Reading an antibody interface on ZapA

The surface covered on ZapA, a bacterial cell division protein, is helical, with charged side chains lying among hydrophobic ones. The binder is an antibody Fv, and its heavy and light chains are each numbered sequentially, as is the target. All structures and binding effects here are computed, and none is measured.

The target sequence is: MSNESKNLTVNIYGQDYVLRSTGNQDYINKIADYVNSKMKEIESTGLDASSQQLKIAVLSAMNIADELFQSMDKNSEIITTIEAKGNSFIEYIDDRIKEIESQDKG

The starting binder is: VH: QVQLKQSGPGLVQPGGSLSITCTVSGFSLTENPVHWVRQSPGKGLEWLGVIKLYGTPKYNTPFTSRLSINKDNSKSQVFFKMNSLQSNDTAIYYCARGIGGGDGGFDYWGQGTLVTVSA VL: DIQMTQSPVILSVSPGERVSFSCRASQSVDFDLHWYQQRTNGSPRLLIKYALISESGIPSRFSGSGSGTDFTLSINSVESEDIADYYCQQSESSPLTFGAGTKLELK

Folding the sequences together gives this model.
């Protein structure tokens, strides 16, 4: 019921689209607003919105994809760093245990 | 080897204009955004704006009406222009490379341009 | 705008001591927090990106920790070359904002 797919209408760069989604209209509008803002950024570099819509859309998609990959690289680097710090802590604990055990020889 | 080199210091009269050229090397302006940041005793470090790969520049709201950032990718140059300067605009102005395509940190900075607005 | 609050304003230490710099954001910035060192008459130098990750060439005595709203930069054994101002800066949302800085000086 909460995951039921339905048709949602959104305007992207002056054109209406009907999308099937389990999301809500507010979320789809948020995505459209983001895409619209990216397309307007490209248009402002001197491209004509009436005759170069495909070029504007492709360059916008390239910018969005670039942002996605940069965000994925950032997240991967953070996770790797957290894992390295965790392993160093485990190694420190192991060393303290070994010190205690060697002191009990005797 | 990444470098950002800025045009030299400026003395500006109140109401005047400031122009700084930031020449980059070791990376392409199609690969990384360039930000502008100023530093003053009164306000510390203050972000002014950015010019990204393909979009319009984005400015910090108080500067929108008097700040213009442009670039020439083929010359590896970023141009900073600010109008209507007042005494509280006295600061060191930096260009700085943003990490990746997002609004990350600034991994390389220019040497700074001291701008003094005489009273 | 996200306000970045650094404390204390001044840290006075002896060489070899451990020191910590505090940075707090007025709302969550996740891991989008960066630390800079600025020596007298120098440009800022990126030390730690994304709260945790040391830049290439940064001495191992520098480390960063935290996420969300509370962040710490640590130097585990201060050297005389570390005398500088230290700034945090968030990149979670526009406008990008900096803390007011913490001055590290020798006793």
């Amino acid at each position: 019921m909460s995951n039921e797919s339905k048709n949602l209408t959104v305007n992207i760069y002056g054109q209406d689209y009907v999308l099937r989604s389990t999301g809500n209209q507010d979320y789809i509008n948020k995505i459209a607003d983001y895409v619209n803002s990216k397309m307007k950024e490209i248009e402002s570099t001197g491209l004509d919105a009436s005759s170069q819509q495909l070029k504007i859309a492709v360059l916008s998609a390239m910018n969005i994809a670039d942002e996605l990959f940069q965000s994925m690289d950032k997240n991967s680097e953070i996770i790797t760093t957290i894992e390295a710090k965790g392993n160093s802590f485990i190694e420190y604990i192991d060393d303290r245990i070994k010190e205690i055990e060697s002191q009990d020889k005797g | 080897q990444v470098q950002l080199k800025q045009s030299g210091p400026g003395l500006v009269q109140p109401g005047g204009s400031l122009s700084i050229t930031c020449t980059v090397s070791g990376f392409s302006l199609t690969e990384n955004p360039v930000h502008w940041v100023r530093q003053s005793p009164g306000k510390g470090l203050e972000w002014l704006g950015v010019i990204k790969l393909y979009g319009t520049p984005k400015y910090n709201t108080p500067f929108t009406s008097r700040l213009s950032i442009n670039k020439d990718n083929s010359k590896s140059q970023v141009f900073f222009k600010m109008n209507s300067l007042q005494s509280n605009d006295t600061a060191i102005y930096y260009c700085a490379r943003g990490i990746g395509g997002g609004d990350g940190g600034f991994d390389y900075w220019g040497q700074g341009t001291l701008v003094t607005v005489s009273a | 705008d996200i306000q970045m609050t650094q404390s204390p304003v001044i840290l006075s230490v002896s060489p070899g001591e451990r020191v910590s710099f505090s940075c707090r954001a007025s709302q969550s910035v996740d891991f989008d927090l960066h630390w800079y060192q600025q020596r007298t008459n120098g440009s800022p130098r990126l030390l730690i990106k994304y709260a945790l990750i040391s830049e290439s060439g940064i001495p191992s005595r520098f480390s960063g920790s935290g996420s969300g709203t509370d962040f710490t930069l640590s130097i585990n054994s201060v050297e005389s070359e570390d005398i500088a101002d230290y700034y945090c800066q968030q990149s979670e949302s526009s406008p990008l904002t900096f803390g007011a800085g913490t001055k590290l000086e020798l006793k």

At the outset, the heavy chain's CDR-H2 loop sits by target Lys38 and Asn63, while the light chain covers the stretch from target Lys74 to Ile82. Each mutant is made from the best design so far and compared with it.

Problem: How would light Y50E change the predicted interaction with the target?

Solution: It would weaken it greatly. Light Tyr50, in CDR-L2, rests against target Lys74 and Ile78. With glutamate there, the binder cannot be placed with confidence. An acid might seem a good partner for lysine, but it probably cannot replace the broad ring that covers the isoleucine. The edit is dropped.

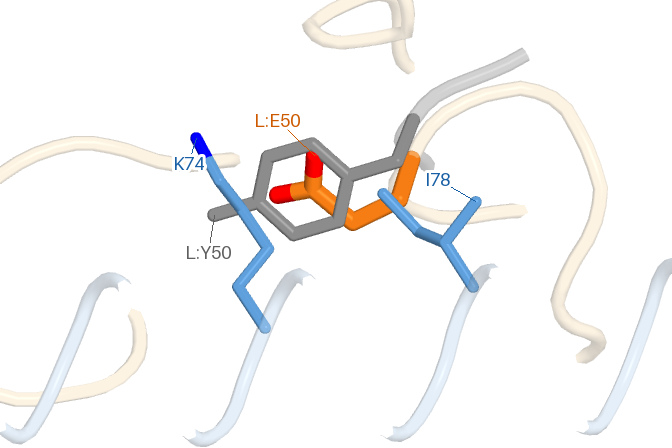
Light Y50E is shown beside target Lys74 and Ile78, with the old side chain gray, the new one orange and target residues blue. These views use one predicted model apiece and draw its polar contacts as dashes; only those that persist from model to model count as bonds in the text.

Problem: Can you tell me whether heavy N32Y/Y54F with light I53V improves or worsens predicted binding?

Solution: It improves it. Heavy position 32, in CDR-H1, makes no lasting contact before or after. Heavy 54 sheds its hydroxyl and moves from target Asn63 to Met62, a natural neighbour for a nonpolar ring. The shorter light Val53 keeps target Glu77 and Thr81 but releases Ile78. Heavy Thr56 also gains a hydrogen bond to target Asn63, and heavy Lys58 meets target Glu41. No single edit can take the credit, and all three go forward.

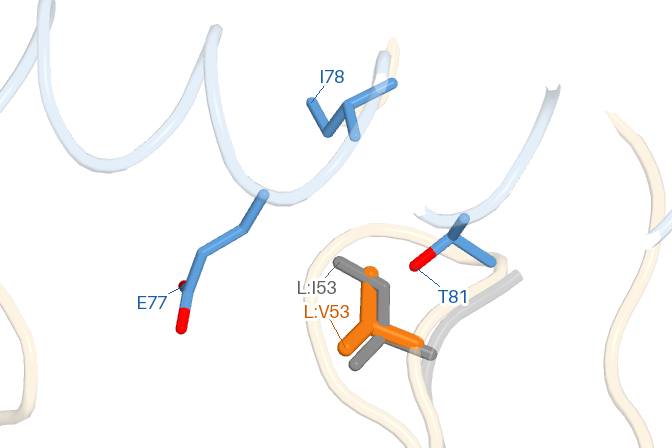
Light I53V is shown with target Glu77, Ile78 and Thr81.

Problem: Should light Y50M be considered a gain-of-binding variant?

Solution: No, it is predicted to lose a great deal of binding. Tyrosine's contacts with target Lys74 and Ile78 give way to an uncertain placement of the whole binder. Methionine is hydrophobic but flexible, which suggests that the ring's flat, rigid shape matters. Tyrosine stays.

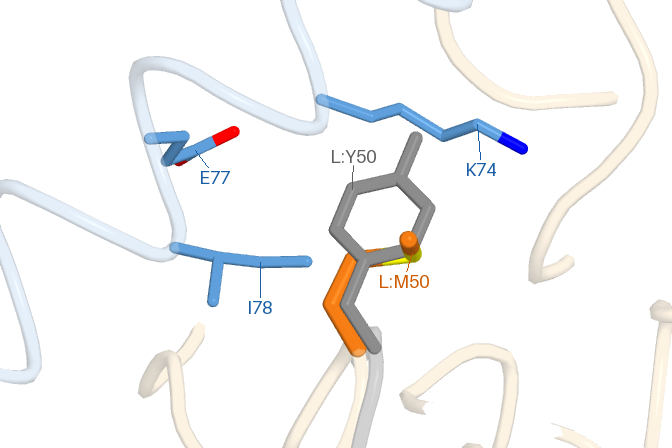
Light Y50M is shown with target Lys74, Glu77 and Ile78.

Problem: Will heavy L53Y with light Y50W/L52I let the binder engage the target more strongly?

Solution: No, less strongly, by prediction. Heavy Tyr53 leans on target Asp66, which leucine only grazed. Light Trp50 keeps target Lys74 and Ile78 and adds Glu77, while light Ile52 adds Thr81 to its contact with Ile82. However, heavy Lys52 loses its salt bridge to target Glu41, heavy Lys58 leaves that same glutamate, and heavy Thr56 loses its hydrogen bond to target Asn63. These losses may outweigh the gains, and the set is dropped.

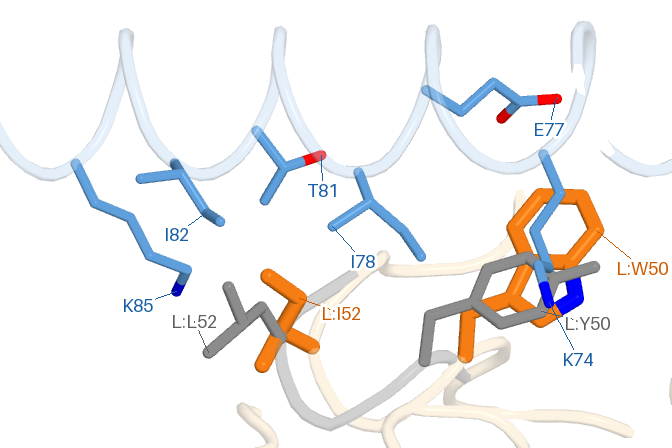
Light Y50W/L52I is shown with target Lys74, Glu77, Ile78, Thr81, Ile82 and Lys85.

Problem: What would heavy F54L do to the modelled interaction?

Solution: It would weaken it. Phenylalanine touches target Met62, whereas leucine lies against Asn63, and heavy Lys58 loses its packing and salt bridge with target Glu41. The smaller side chain probably fills this partly hydrophobic patch less well, so Phe54 remains.

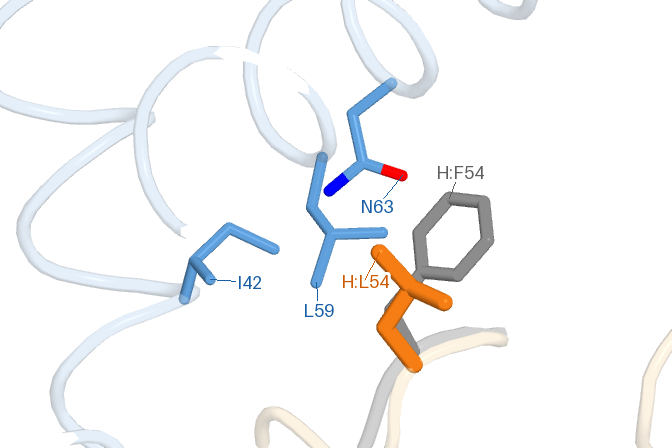
Heavy F54L is shown with target Ile42, Leu59 and Asn63, the old binder laid onto the new pose.

Problem: Does light Y50E, now made on the design carrying heavy N32Y/Y54F and light I53V, improve or worsen predicted binding?

Solution: It worsens it sharply. Once the ring leaves target Lys74 and Ile78, no dependable binding position emerges. The need for it seems to persist in this background, and the edit is discarded.

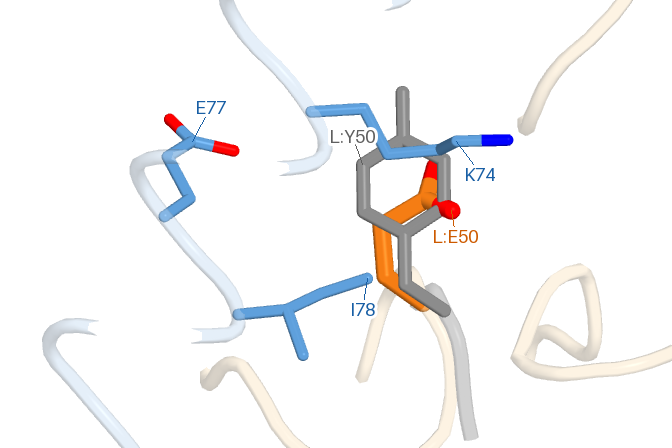
Light Y50E is shown with target Lys74, Glu77 and Ile78.

Problem: Should heavy T56Q count as a gain-of-binding variant?

Solution: Yes, it is predicted to gain binding. Threonine at this CDR-H2 position touches target Glu41 and Ile42 and hydrogen-bonds to Asn63. Glutamine does all this and also reaches Thr45, while heavy Phe54 gains contact with target Asn63. Heavy Pro57 leaves target Thr45, and heavy Lys58 loses target Glu41, salt bridge included, so that pair appears dispensable. A longer, neutral polar side chain plausibly suits this mixed surface. The edit is kept.

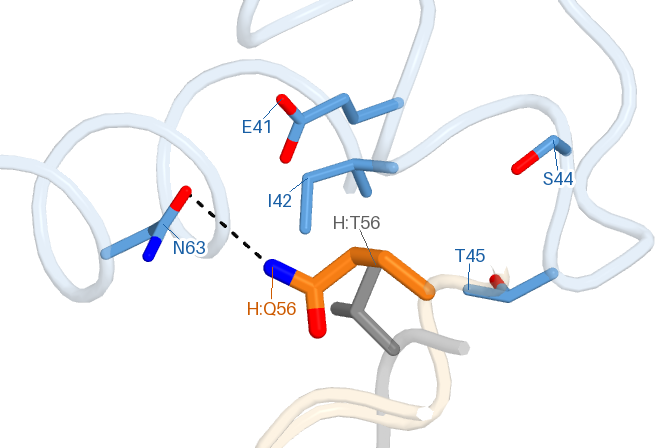
Heavy T56Q is shown with target Glu41, Ile42, Ser44, Thr45 and Asn63.

Problem: Will heavy G101R with light D32N/L52F give stronger engagement of the target?

Solution: No, it is expected to be far weaker. In CDR-H3, heavy Gly101 skims target Asp66 and Gln70, whereas arginine lies against Glu67 and Gln70. Light Phe52 spreads from target Ile82 onto Ile78 and Thr81. In CDR-L1, neutralizing light Asp32 turns its salt bridge with target Lys74 into a hydrogen bond. Light Val53 trades target Glu77 for Ile78, and heavy Gln56 loses its bond to target Asn63. The lost charge pair is a plausible cause, though it is not isolated. None of the edits is retained.

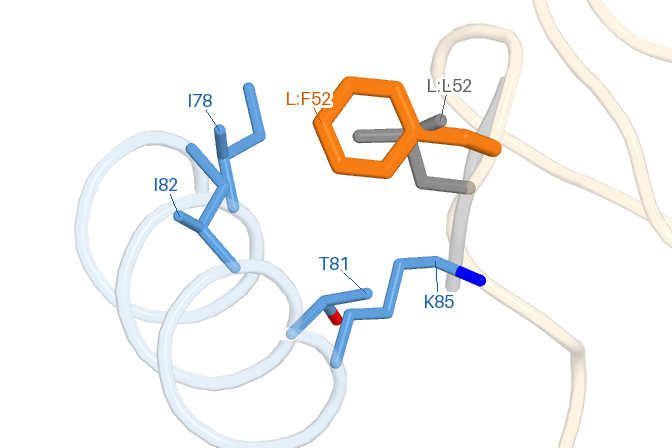
Light L52F is shown with target Ile78, Thr81, Ile82 and Lys85.

Problem: How would heavy D103R alter the computed interaction?

Solution: It would weaken it. Heavy Asp103, in CDR-H3, has no consistent target contact, but arginine brings a positive charge near target Lys74. Repulsion is the likely cost, so the aspartate stays.

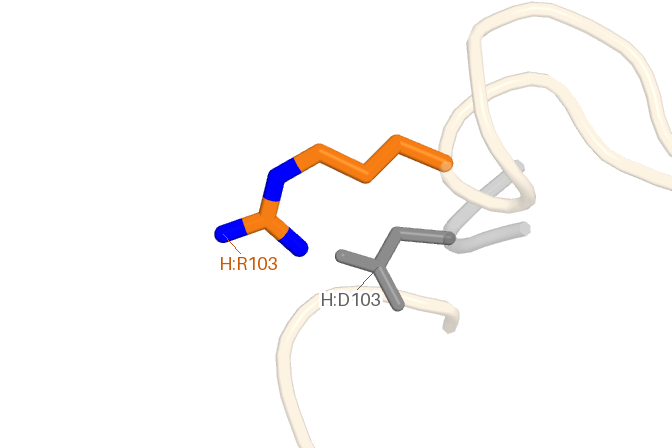
Heavy D103R is shown with the old binder laid onto the new pose and no target residue near enough to draw.

Problem: Can you tell me whether heavy K52L/Q56R/G100P helps or harms predicted binding?

Solution: It harms it severely. Heavy Lys52, though close to the like-charged target Lys38, forms a salt bridge with Glu41 that leucine cannot make. Arginine replaces the glutamine spanning target Glu41, Ile42, Thr45 and Asn63, and proline constrains CDR-H3 where glycine brushed target Gln70. The mutant has no reliable modelled position, so the causes cannot be separated, and it is set aside.

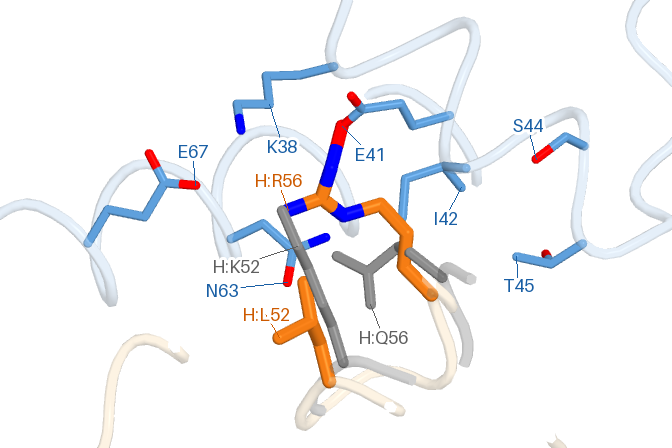
Heavy K52L/Q56R is shown with target Lys38, Glu41, Ile42, Ser44, Thr45, Asn63 and Glu67.

Problem: Is light Y50R a gain-of-binding variant?

Solution: No, the predicted loss is large. Arginine would bring positive charge to where tyrosine meets target Lys74 and Ile78, and the binder's placement becomes uncertain. Since acidic and neutral replacements do the same, the missing ring is a likelier explanation than charge alone. Tyr50 is retained.

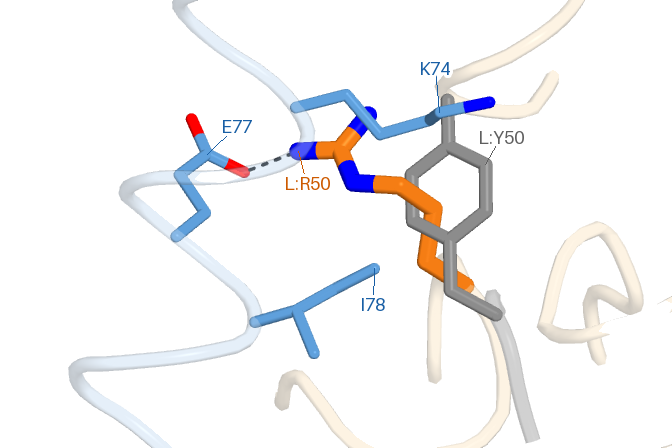
Light Y50R is shown with target Lys74, Glu77 and Ile78.

Problem: Will heavy P57H/G101F with light Y50R let the binder hold the target more strongly?

Solution: No, much less strongly in the model. Heavy Pro57 has only glancing contact with target Ser44, as heavy Gly101 does with Asp66 and Gln70. With rings at both positions and light Tyr50 removed from target Lys74 and Ile78, no trustworthy arrangement appears. Light Y50R does this by itself, so we learn little about the heavy edits. All are dropped.

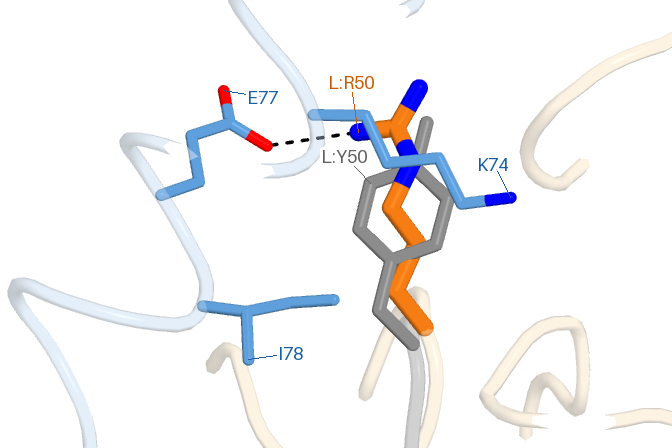
The light Y50R edit of this mutant is shown with target Lys74, Glu77 and Ile78.

Problem: How would heavy L53Y alone change the predicted interaction?

Solution: It would weaken it. Where leucine grazes target Asp66, tyrosine presses against it and forms a hydrogen bond. Heavy Phe54 also reaches Asp66, the heavy Gly101 backbone bonds to target Gln70, and heavy Lys58 pairs with target Glu41. Yet heavy Lys52 leaves target Lys38 and Glu41, and heavy Gln56 loses Glu41 too. Both mutants carrying this tyrosine break the Lys52 salt bridge, suggesting that its bulk shifts CDR-H2 unfavorably. Leucine stays.

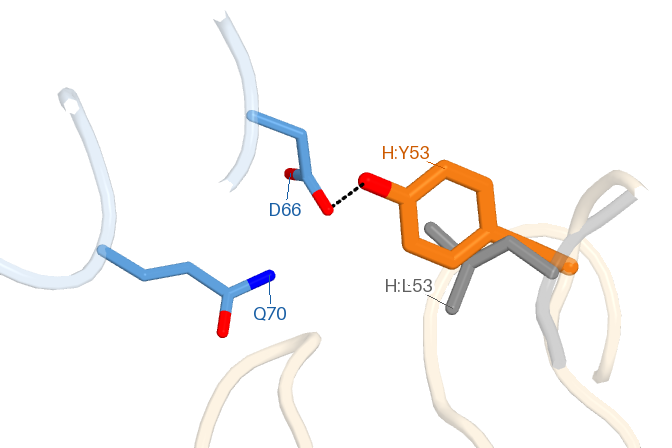
Heavy L53Y is shown with target Asp66 and Gln70, the old binder laid onto the new pose.

Problem: Does heavy P57V improve or worsen modelled binding?

Solution: It improves it. Proline just brushes target Ser44, and valine has no regular target contact, so the contacts do not explain the gain. Releasing proline's backbone constraint may help CDR-H2 settle. The edit goes forward.

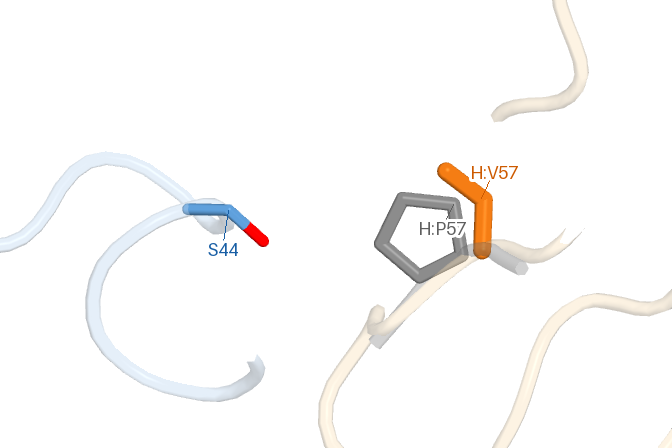
Heavy P57V is shown with target Ser44.

Problem: Should heavy F54S/Q56F with light Y50E be considered a gain-of-binding variant?

Solution: No, it is predicted to lose binding heavily. Heavy Phe54 now nestles among target Ile42, Leu59, Met62 and Asn63, a patch too broad for serine to cover. Heavy Gln56, against target Glu41 and Ile42, becomes a nonpolar ring, and light Tyr50 leaves target Lys74 and Ile78. No convincing complex forms, but light Y50E alone could account for that. The set is discarded.

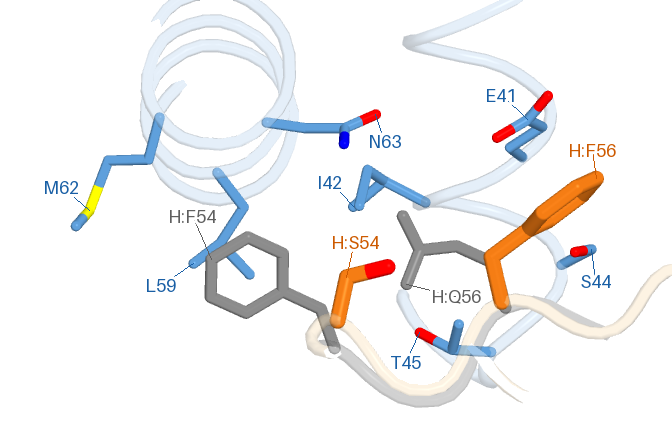
Heavy F54S/Q56F is shown with target Glu41, Ile42, Ser44, Thr45, Leu59, Met62 and Asn63, the mutant laid onto the earlier design's pose.

Problem: Will light V53A let the binder engage the target more strongly?

Solution: No, the prediction is weaker engagement. Alanine touches target Glu77 and Thr81 just as valine does, so the partners alone give no explanation. Its single methyl group probably buries less surface. Valine stays.

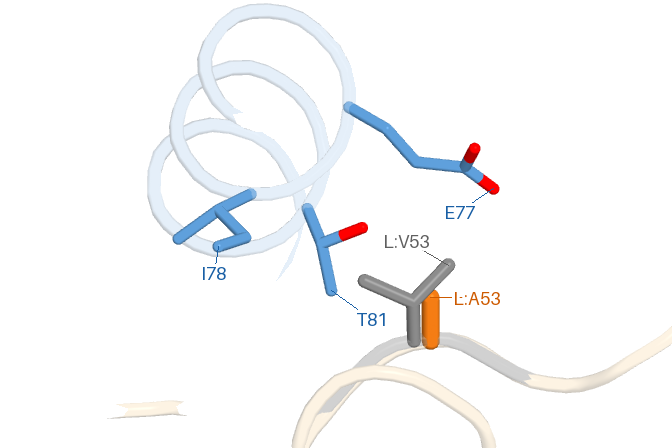
Light V53A is shown with target Glu77, Ile78 and Thr81.

The best design overall carries heavy N32Y/Y54F/T56Q/P57V and light I53V. It is predicted to bind far better than the start, with moderate confidence in the modelled interface.

Its sequence is: VH: QVQLKQSGPGLVQPGGSLSITCTVSGFSLTEYPVHWVRQSPGKGLEWLGVIKLFGQVKYNTPFTSRLSINKDNSKSQVFFKMNSLQSNDTAIYYCARGIGGGDGGFDYWGQGTLVTVSA VL: DIQMTQSPVILSVSPGERVSFSCRASQSVDFDLHWYQQRTNGSPRLLIKYALVSESGIPSRFSGSGSGTDFTLSINSVESEDIADYYCQQSESSPLTFGAGTKLELK

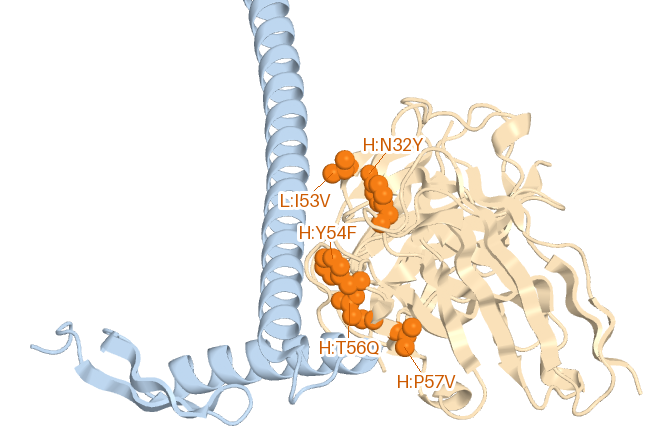
The whole final complex is shown with the target pale blue, the binder pale orange and side chains that differ from the start as orange spheres.

What does ZapA want from a binder? On the light chain, the predictions favor an aromatic ring at position 50 against target Lys74 and Ile78. Tyrosine fares best, and tryptophan, tried only alongside other edits, is the one replacement that preserves a defined complex. Around it, light Phe31 covers target Ile78, light Leu52 covers Ile82, and light 53 favors valine over alanine against Glu77 and Thr81. Salt bridges join light Asp32 to target Lys74 and light framework Lys49 to target Glu77, although neither is tested alone.

On the heavy chain, the predictions favor phenylalanine at 54 against target Ile42, Leu59, Met62 and Asn63, glutamine at 56 beside target Glu41 and Ile42, and valine over proline at 57, with Lys52 still paired to target Glu41. They disfavor glutamate, methionine or arginine at light 50, leucine at heavy 54, positive charge at heavy 103 near target Lys74, and tyrosine at heavy 53, whose new contacts come at the expense of existing ones.